# Reading an antibody interface on endoribonuclease L-PSP

The starting design is an antibody Fv against endoribonuclease L-PSP from the Terrabacteria group. Every structure here, like every gain, loss or neutral effect, is a computational estimate rather than a measurement.

Target: MVAELKSVGPYSLYRWAGDLLFISGQLPINPHTGLLEEGFKDQCARSLSNIQTILEGEGLTLNDIVKLTVLVDDLEDFNEVNEVFEEVFDQPYPSRSTFEAARLPKDALIEIEAIAIKS

Starting design: VH: QVQLKESGPGILQPSQTLSLTCSFSGFSSSSQNLAASWIRQPSGKGLEWLAHIILIDINTYNPSLKSRLKISKDTSNNQVFLKITSVDTADTATYYCVQKAFAYWGQGTSVTVSS VL: DIVLTQSPGSLAVSLGQRATISCRASESLSSLSENYLHWYQQKPGQPPKLLIYRASNRASGIPDRFSGSGSRTDFTLTINPVEADDVATYYCQQRFRFPYTFGAGTKLEIK

Here is the predicted structure of the unmutated complex.
């Protein structure tokens, strides 16, 4: 069970399918304040941190991620996604799709979903 | 290539707070990554990981020491900090800061807790 | 915590011979065909130096005579041939799960 994150609508925070763990898109909400982080890089890092919290609750780590889907408000931030990912992930990096969304929930600048595997 | 340098008090007394600073330099123009760990090594002994920081609010601590540790950073000055409260002689060691991938280590700073 | 057990604690090897150092993890370090076990060399008065990352990949500037192998829980560092400059203590480290942990070290000497 993930201690400080939960879904806010008719969807699961995550679901297992065999050895694959599907994690719902994580908004960059600070779990202690309940607010979005300010600035793109902090939002990107917070979304990953929320994913990491979910993984740890299931006995996994960021190293178990096979695929990330990165939804950004403005694709001009693409290089900042790369900078944060280089800070957060060890090689080898997860596979990734990054694209611009017309609008994200709560006017977030980024949302990240993940697929992980139990080995 | 990135260079790291630790600084600390050298000597302190039991019950005091140990404050350590890691200063980063030599960044390429494409990366100013301050993700880091603190490691310590008592003289003639093994290595112990203490804490890891990615961003200001994203920190992980060695559970055996968690209640006494605080890691933080100042991005504008390219520095990472570690505090250890209520020190005793068991905290006597060389303290290293290391870049996230552990490819770059500082030279270490010696800390002695004497009665 | 993941415990790493190194063996032997020390060994003496003649110049030109093969040295083999073992590291066993208390749980698997494997995910997605990668093994998150790393090897370091430490000479007196110096910080550790990364030799091998993710079990078998040599770090930049590390000569071919250092190699790593193994998977899951059982890992080996091989130095072949041993040279005088290799006198040091060698540590394995896991960065699979927090807290990151190290083996107790293996001291290599030339006999």
């Amino acid at each position: 069970m993930v201690a400080e994150l939960k879904s806010v609508g008719p969807y699961s925070l995550y679901r297992w399918a065999g050895d694959l763990l599907f994690i719902s898109g994580q908004l960059p909400i600070n779990p202690h304040t309940g607010l979005l982080e300010e600035g793109f890089k902090d939002q990107c890092a917070r979304s990953l941190s929320n994913i990491q919290t979910i993984l740890e609750g299931e006995g996994l780590t960021l190293n178990d991620i096979v695929k990330l889907t990165v939804l950004v408000d403005d694709l001009e931030d693409f290089n900042e996604v790369n900078e944060v990912f280089e800070e957060v992930f060890d090689q080898p990096y997860p596979s990734r799709s990054t694209f611009e969304a017309a609008r994200l929930p709560k006017d977030a600048l980024i949302e990240i979903e993940a697929i992980a595997i139990k080995s | 290539q990135v260079q790291l340098k630790e600084s600390g008090p050298g000597i302190l007394q039991p019950s005091q707070t140990l404050s350590l600073t890691c200063s980063f330099s030599g960044f390429s123009s494409s990366s100013q990554n301050l993700a880091a760990s603190w490691i310590r090594q008592p003289s003639g002994k093994g290595l112990e990981w203490l804490a890891h920081i990615i961003l200001i609010d994203i920190n992980t601590y060695n559970p055996s020491l968690k209640s006494r540790l605080k890691i933080s950073k100042d991005t504008s000055n390219n520095q990472v900090f570690l505090k250890i409260t209520s020190v005793d002689t068991a905290d006597t060691a060389t303290y290293y800061c290391v870049q996230k991938a552990f490819a770059y280590w500082g030279q270490g700073t010696s800390v002695t807790v004497s009665s | 915590d993941i415990v790493l057990t190194q063996s032997p604690g020390s060994l003496a090897v003649s110049l030109g011979q093969r040295a083999t150092i073992s590291c066993r993890a208390s749980e698997s370090l494997s995910s997605l065909s990668e093994n998150y076990l790393h090897w370091y060399q430490q000479k007196p008065g110096q910080p550790p130096k990364l030799l091998i990352y993710r079990a078998s990949n040599r770090a930049s500037g590390i000569p071919d005579r250092f190699s790593g192998s193994g998977s899951r829980t059982d890992f080996t560092l091989t130095i072949n041939p041993v040279e005088a400059d290799d006198v040091a203590t060698y540590y394995c480290q896991q960065r699979f799960r927090f807290p990151y942990t190290f083996g107790a070290g293996t001291k290599l000497e030339i006999k």

Numbering runs sequentially along each chain. Binder residues are labelled VH or VL; unlabelled residues belong to the target.

VH lies against helices bearing Ala45, Ser49 and Glu87. VL covers Asn63, Asp64 and the loop from Asp90 to Pro92, while VH Lys100 and VL Arg95 form salt bridges with Asp90. Each step is compared with the reference, the best design so far.

## Step 1

Problem: What does VL L32M do?

Solution: The variant is predicted to bind far more weakly and is discarded. In CDR-L1, VL Leu32 rests against Asp64, Val66 and Ile117. With methionine, no reliable binding arrangement emerges. This largely hydrophobic patch may suit branched leucine better than a longer, more flexible chain.

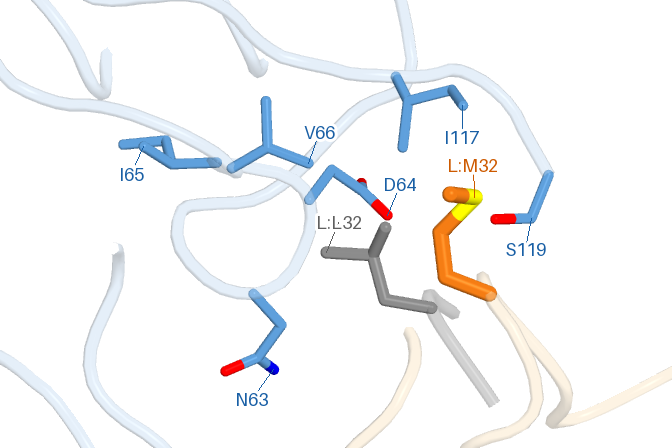
VL L32M near Asp64, Val66 and Ile117, with the old side chain gray, the new one orange and target residues blue, as in all close-ups. Each close-up shows one of several predicted models, with close polar atoms joined by dashes; only those that persist from model to model count as bonds in the text.

## Step 2

Problem: How does VL L32M fare together with VH L34F?

Solution: Much weaker binding is predicted, so the reference stands. VH Leu34, in CDR-H1, only grazes Glu87, and the variant's placement is uncertain. Since VL L32M is damaging alone, this step says little about phenylalanine.

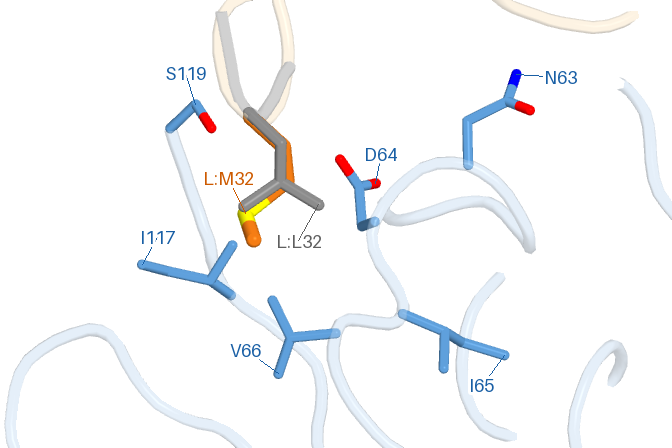
VL L32M beside Asp64, Val66 and Ile117.

## Step 3

Problem: What follows from VH L34T with VH A35V?

Solution: This pair is predicted to bind far more weakly and is dropped. VH Ala35 sits against Glu87, which VH Leu34 merely brushes, and the variant cannot be placed reliably. Valine may crowd the helix, or threonine may support the loop poorly.

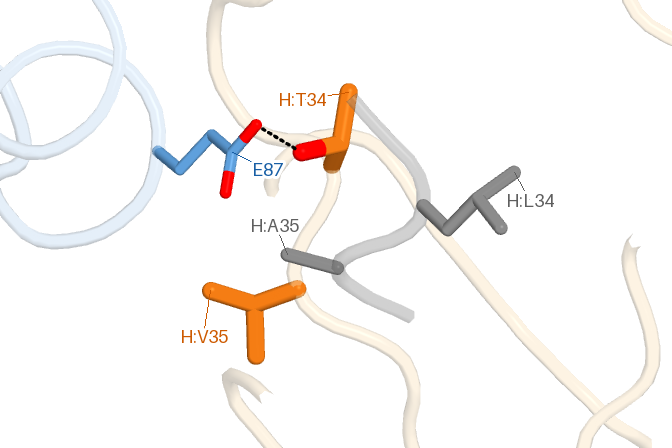
VH L34T and A35V near Glu87.

## Step 4

Problem: What is the effect of VL E34D?

Solution: Predicted binding is essentially unchanged, and the reference stays. Both side chains lie against Pro92. The replacement shortens this CDR-L1 residue while preserving its charge, so the extra reach appears unnecessary.

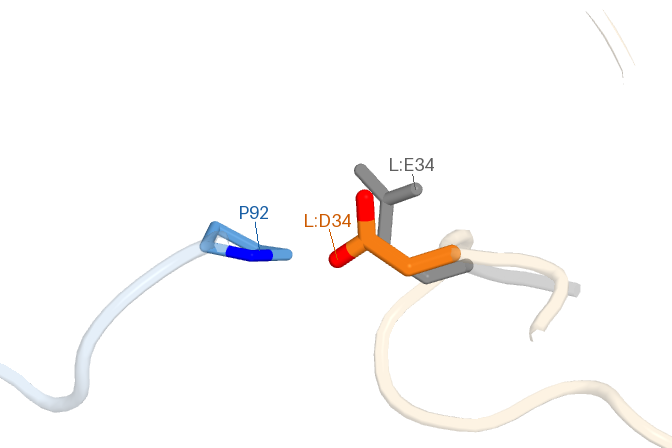
VL E34D next to Pro92.

## Step 5

Problem: What happens with VH L34F and VL F96Y?

Solution: The design is predicted to bind more tightly and becomes the reference. In CDR-L3, VL Phe96 hardly reaches Thr61 and Asn63. VL Tyr96 hydrogen-bonds to both through its backbone, also bonds to Asp64, and nestles against all of them. The VL Arg95 backbone gains a bond to Asn63.

VH Phe34 has no lasting target contact. Tyrosine, whose hydroxyl suits a polar patch, is the likelier contributor, although neither replacement is tested alone.

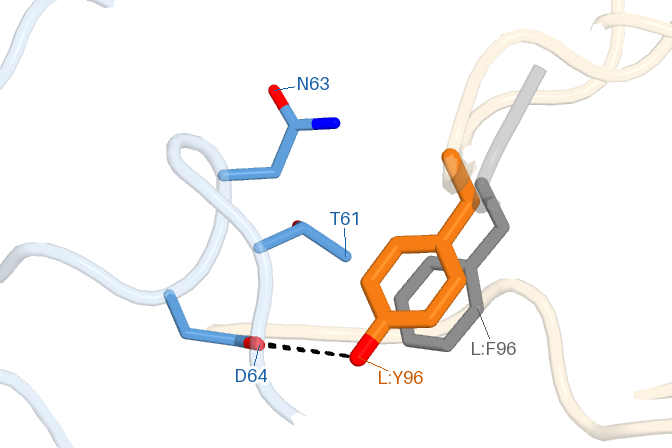
VL F96Y with Thr61, Asn63 and Asp64.

## Step 6

Problem: How do VH I54V and VL Y36Q affect the complex?

Solution: The variant is predicted to bind much more weakly and is set aside. In the reference, VH Ile54 of CDR-H2 meets Val88, and VL Tyr36 of CDR-L1 leans on Asn63. No dependable model of the new complex results. Both replacements remove bulk, so either could loosen the fit.

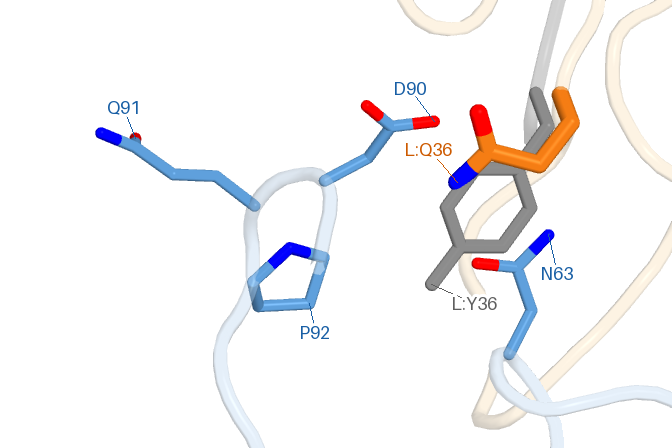
VL Y36Q near Asn63 and Asp90 to Pro92.

## Step 7

Problem: What comes of combining VH A101H with VL E34D?

Solution: Tighter binding is predicted, and both replacements enter the reference. VH Ala101, in CDR-H3, makes no consistent contact. Histidine reaches the backbone of Glu86 and Phe89 with hydrogen bonds and rests on Asp90. VL Asp34 still touches Pro92.

Elsewhere, VH Asn33 meets Lys41, VL Ser31 settles against Asp64, and VL Leu32 loses Val66 but gains a backbone bond to Ser119. Because VL E34D is neutral in step 4, histidine probably drives the gain, its polar ring suiting the exposed backbone at the helix end.

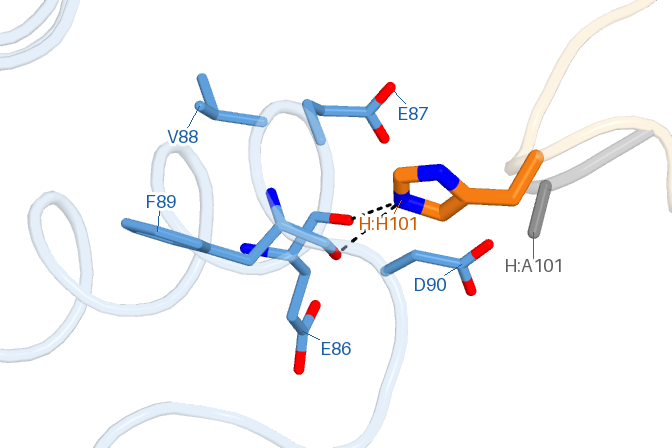
VH A101H beside Glu86, Phe89 and Asp90.

## Step 8

Problem: Does VH Q32S change anything?

Solution: It is predicted to bind more tightly, giving a new reference. Glutamine and the smaller serine both only skim Lys41 from CDR-H1, so the contacts do not explain the improvement.

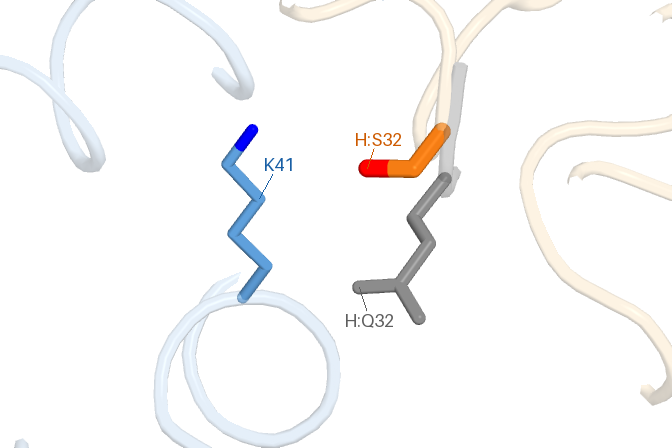
VH Q32S near Lys41.

## Step 9

Problem: What results from VH H101S with VL Y96D?

Solution: Predicted binding weakens sharply, and neither replacement is kept. VH His101 bonds to the Glu86 and Phe89 backbone, and VL Tyr96 engages Thr61, Asn63 and Asp64; the variant has no trustworthy docked position. Serine may be too short, and aspartate may repel Asp64, but their effects cannot be separated.

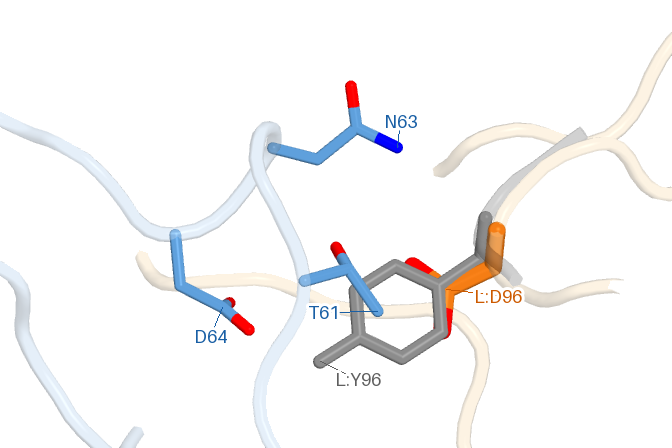
VL Y96D with Thr61, Asn63 and Asp64.

## Step 10

Problem: How does VH L55F compare with the reference?

Solution: It is predicted to bind more weakly, so leucine stays. VH Leu55, in CDR-H2, sits against Asp42 and Ala45. Phenylalanine keeps Ala45 but trades Asp42 for Val84. The rigid ring seems to fit these helices less well, despite finding a hydrophobic partner.

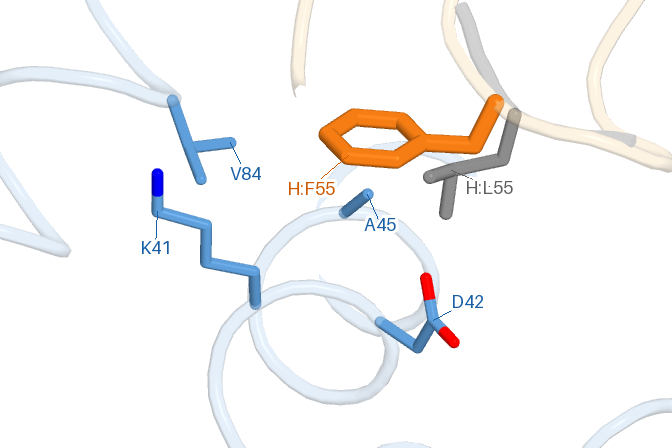
VH L55F among Asp42, Ala45 and Val84.

## Step 11

Problem: What if VH L55F is paired with VH H101L?

Solution: The pair is predicted to bind far more weakly and is not adopted. VH Phe55 again exchanges Asp42 for Val84. VH Leu101 still touches Asp90, as VL Tyr36 now does, but the bonds to the Glu86 and Phe89 backbone disappear. The loss exceeds that of VH L55F alone, suggesting that nonpolar bulk cannot replace histidine's hydrogen bonding.

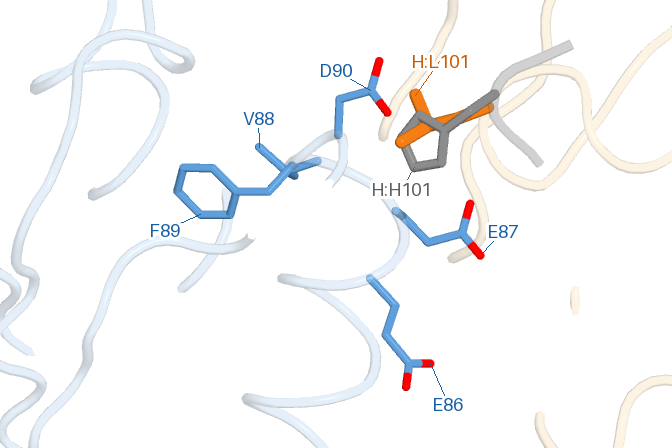
VH H101L beside Glu86, Phe89 and Asp90.

## Step 12

Problem: What do VH D57E and VL Y36E do together?

Solution: Binding is expected to be much weaker, and the reference holds. In CDR-H2, VH Asp57 bonds to Asn30 and forms a salt bridge with Arg46, close to the like-charged Glu37. VL Tyr36 contacts Asn63. The variant's position is unresolved. A longer acid could upset the VH network, while the VL replacement swaps a ring for negative charge near an acidic surface.

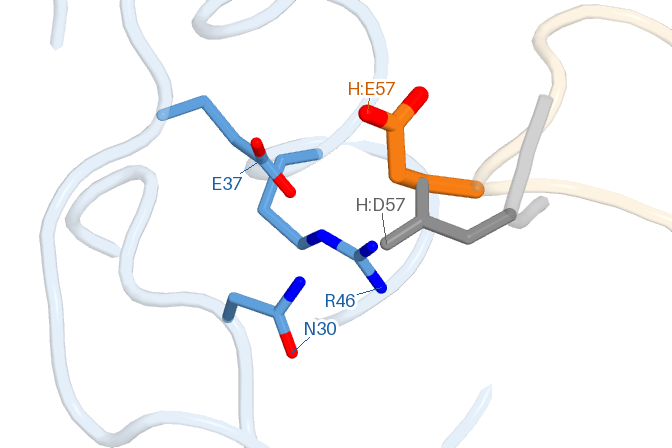
VH D57E with Asn30, Glu37 and Arg46.

## Step 13

Problem: Where do VL Y36N and VL R97S lead?

Solution: This design is predicted to bind far more weakly and is left behind. VL Arg97, in CDR-L3, bonds to the Gly59 backbone and lies along Thr61, while VL Tyr36 covers Asn63. The variant yields no convincing complex, perhaps because the shorter side chains cannot reach these partners. Either replacement could be responsible.

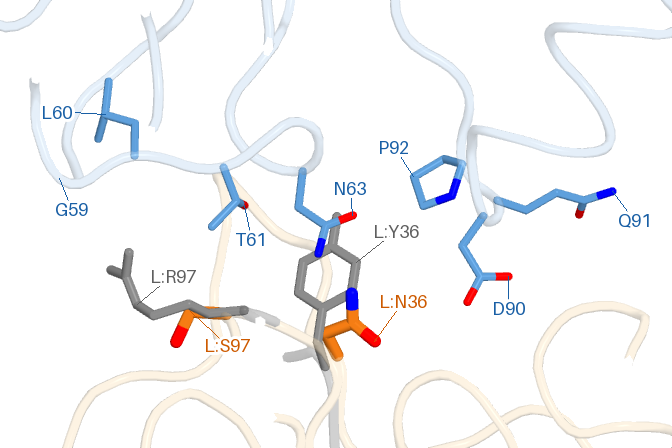
VL Y36N and R97S near Gly59, Thr61 and Asn63.

## Step 14

Problem: What is the result of VH H101N with VL R95N?

Solution: Far weaker binding is predicted, leaving the reference in place. VH Asn101 touches and hydrogen-bonds to Asp90 but lacks histidine's bonds to the Glu86 and Phe89 backbone. VL Asn95 keeps its backbone bond to Asn63, but its salt bridge with Asp90 becomes a hydrogen bond. VH Lys100 also loses the salt bridge it makes with Glu87 in the reference. Neutral amides seem poor substitutes here, though neither is isolated.

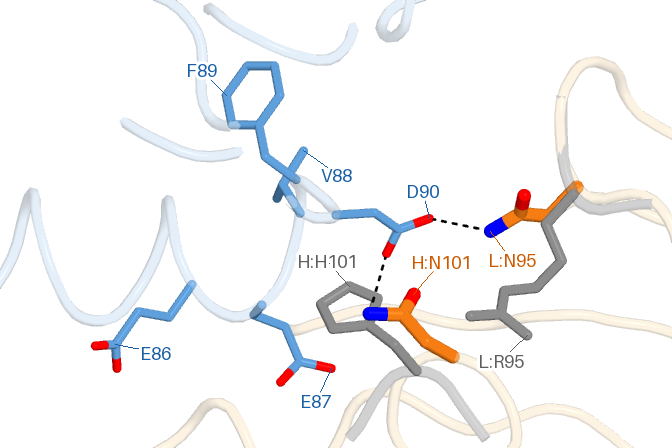
VH H101N and VL R95N near Glu86, Glu87, Phe89 and Asp90.

## The resulting design

The best design is the reference from step 8, carrying VH Q32S, L34F and A101H with VL E34D and F96Y. It is predicted to bind far more tightly than the start, with a confidently modelled interface.

Final design: VH: QVQLKESGPGILQPSQTLSLTCSFSGFSSSSSNFAASWIRQPSGKGLEWLAHIILIDINTYNPSLKSRLKISKDTSNNQVFLKITSVDTADTATYYCVQKHFAYWGQGTSVTVSS VL: DIVLTQSPGSLAVSLGQRATISCRASESLSSLSDNYLHWYQQKPGQPPKLLIYRASNRASGIPDRFSGSGSRTDFTLTINPVEADDVATYYCQQRYRFPYTFGAGTKLEIK

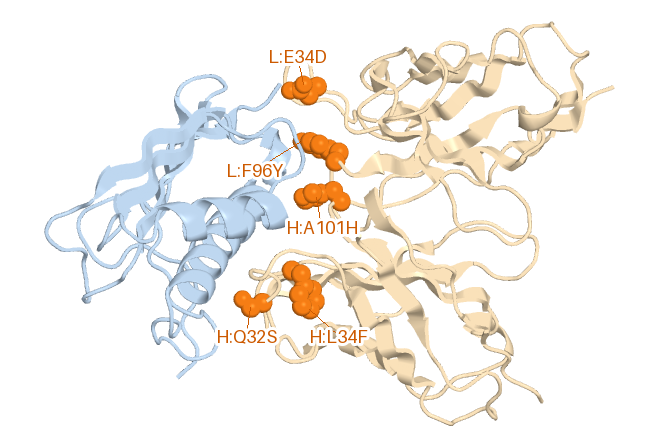
The whole final complex, with the target pale blue, the binder pale orange and side chains that differ from the start as orange spheres.

## What this target wants

Along Glu86 to Asp90, the predictions favor histidine at VH 101 to bond with exposed backbone, supported by positive charges at VH Lys100 and VL Arg95. Around Thr61, Asn63 and Asp64, they favor tyrosines at VL 36 and 96, with VL Arg97 reaching Gly59. They favor leucine at VL 32 against Ile117 and at VH 55 against Ala45. The preferred design also keeps VH Asp57 beside Arg46, VH Ile54 against Val88 and a small VH Ala35 by Glu87. Serine is favored over glutamine at VH 32, while VL 34 accepts either acid.

The clearest replacements to avoid are VL L32M and VH L55F, each predicted to weaken binding alone. Designs that replace VH His101, either of those tyrosines or either CDR-L3 arginine also fare poorly in the predictions, though that evidence comes entirely from paired replacements.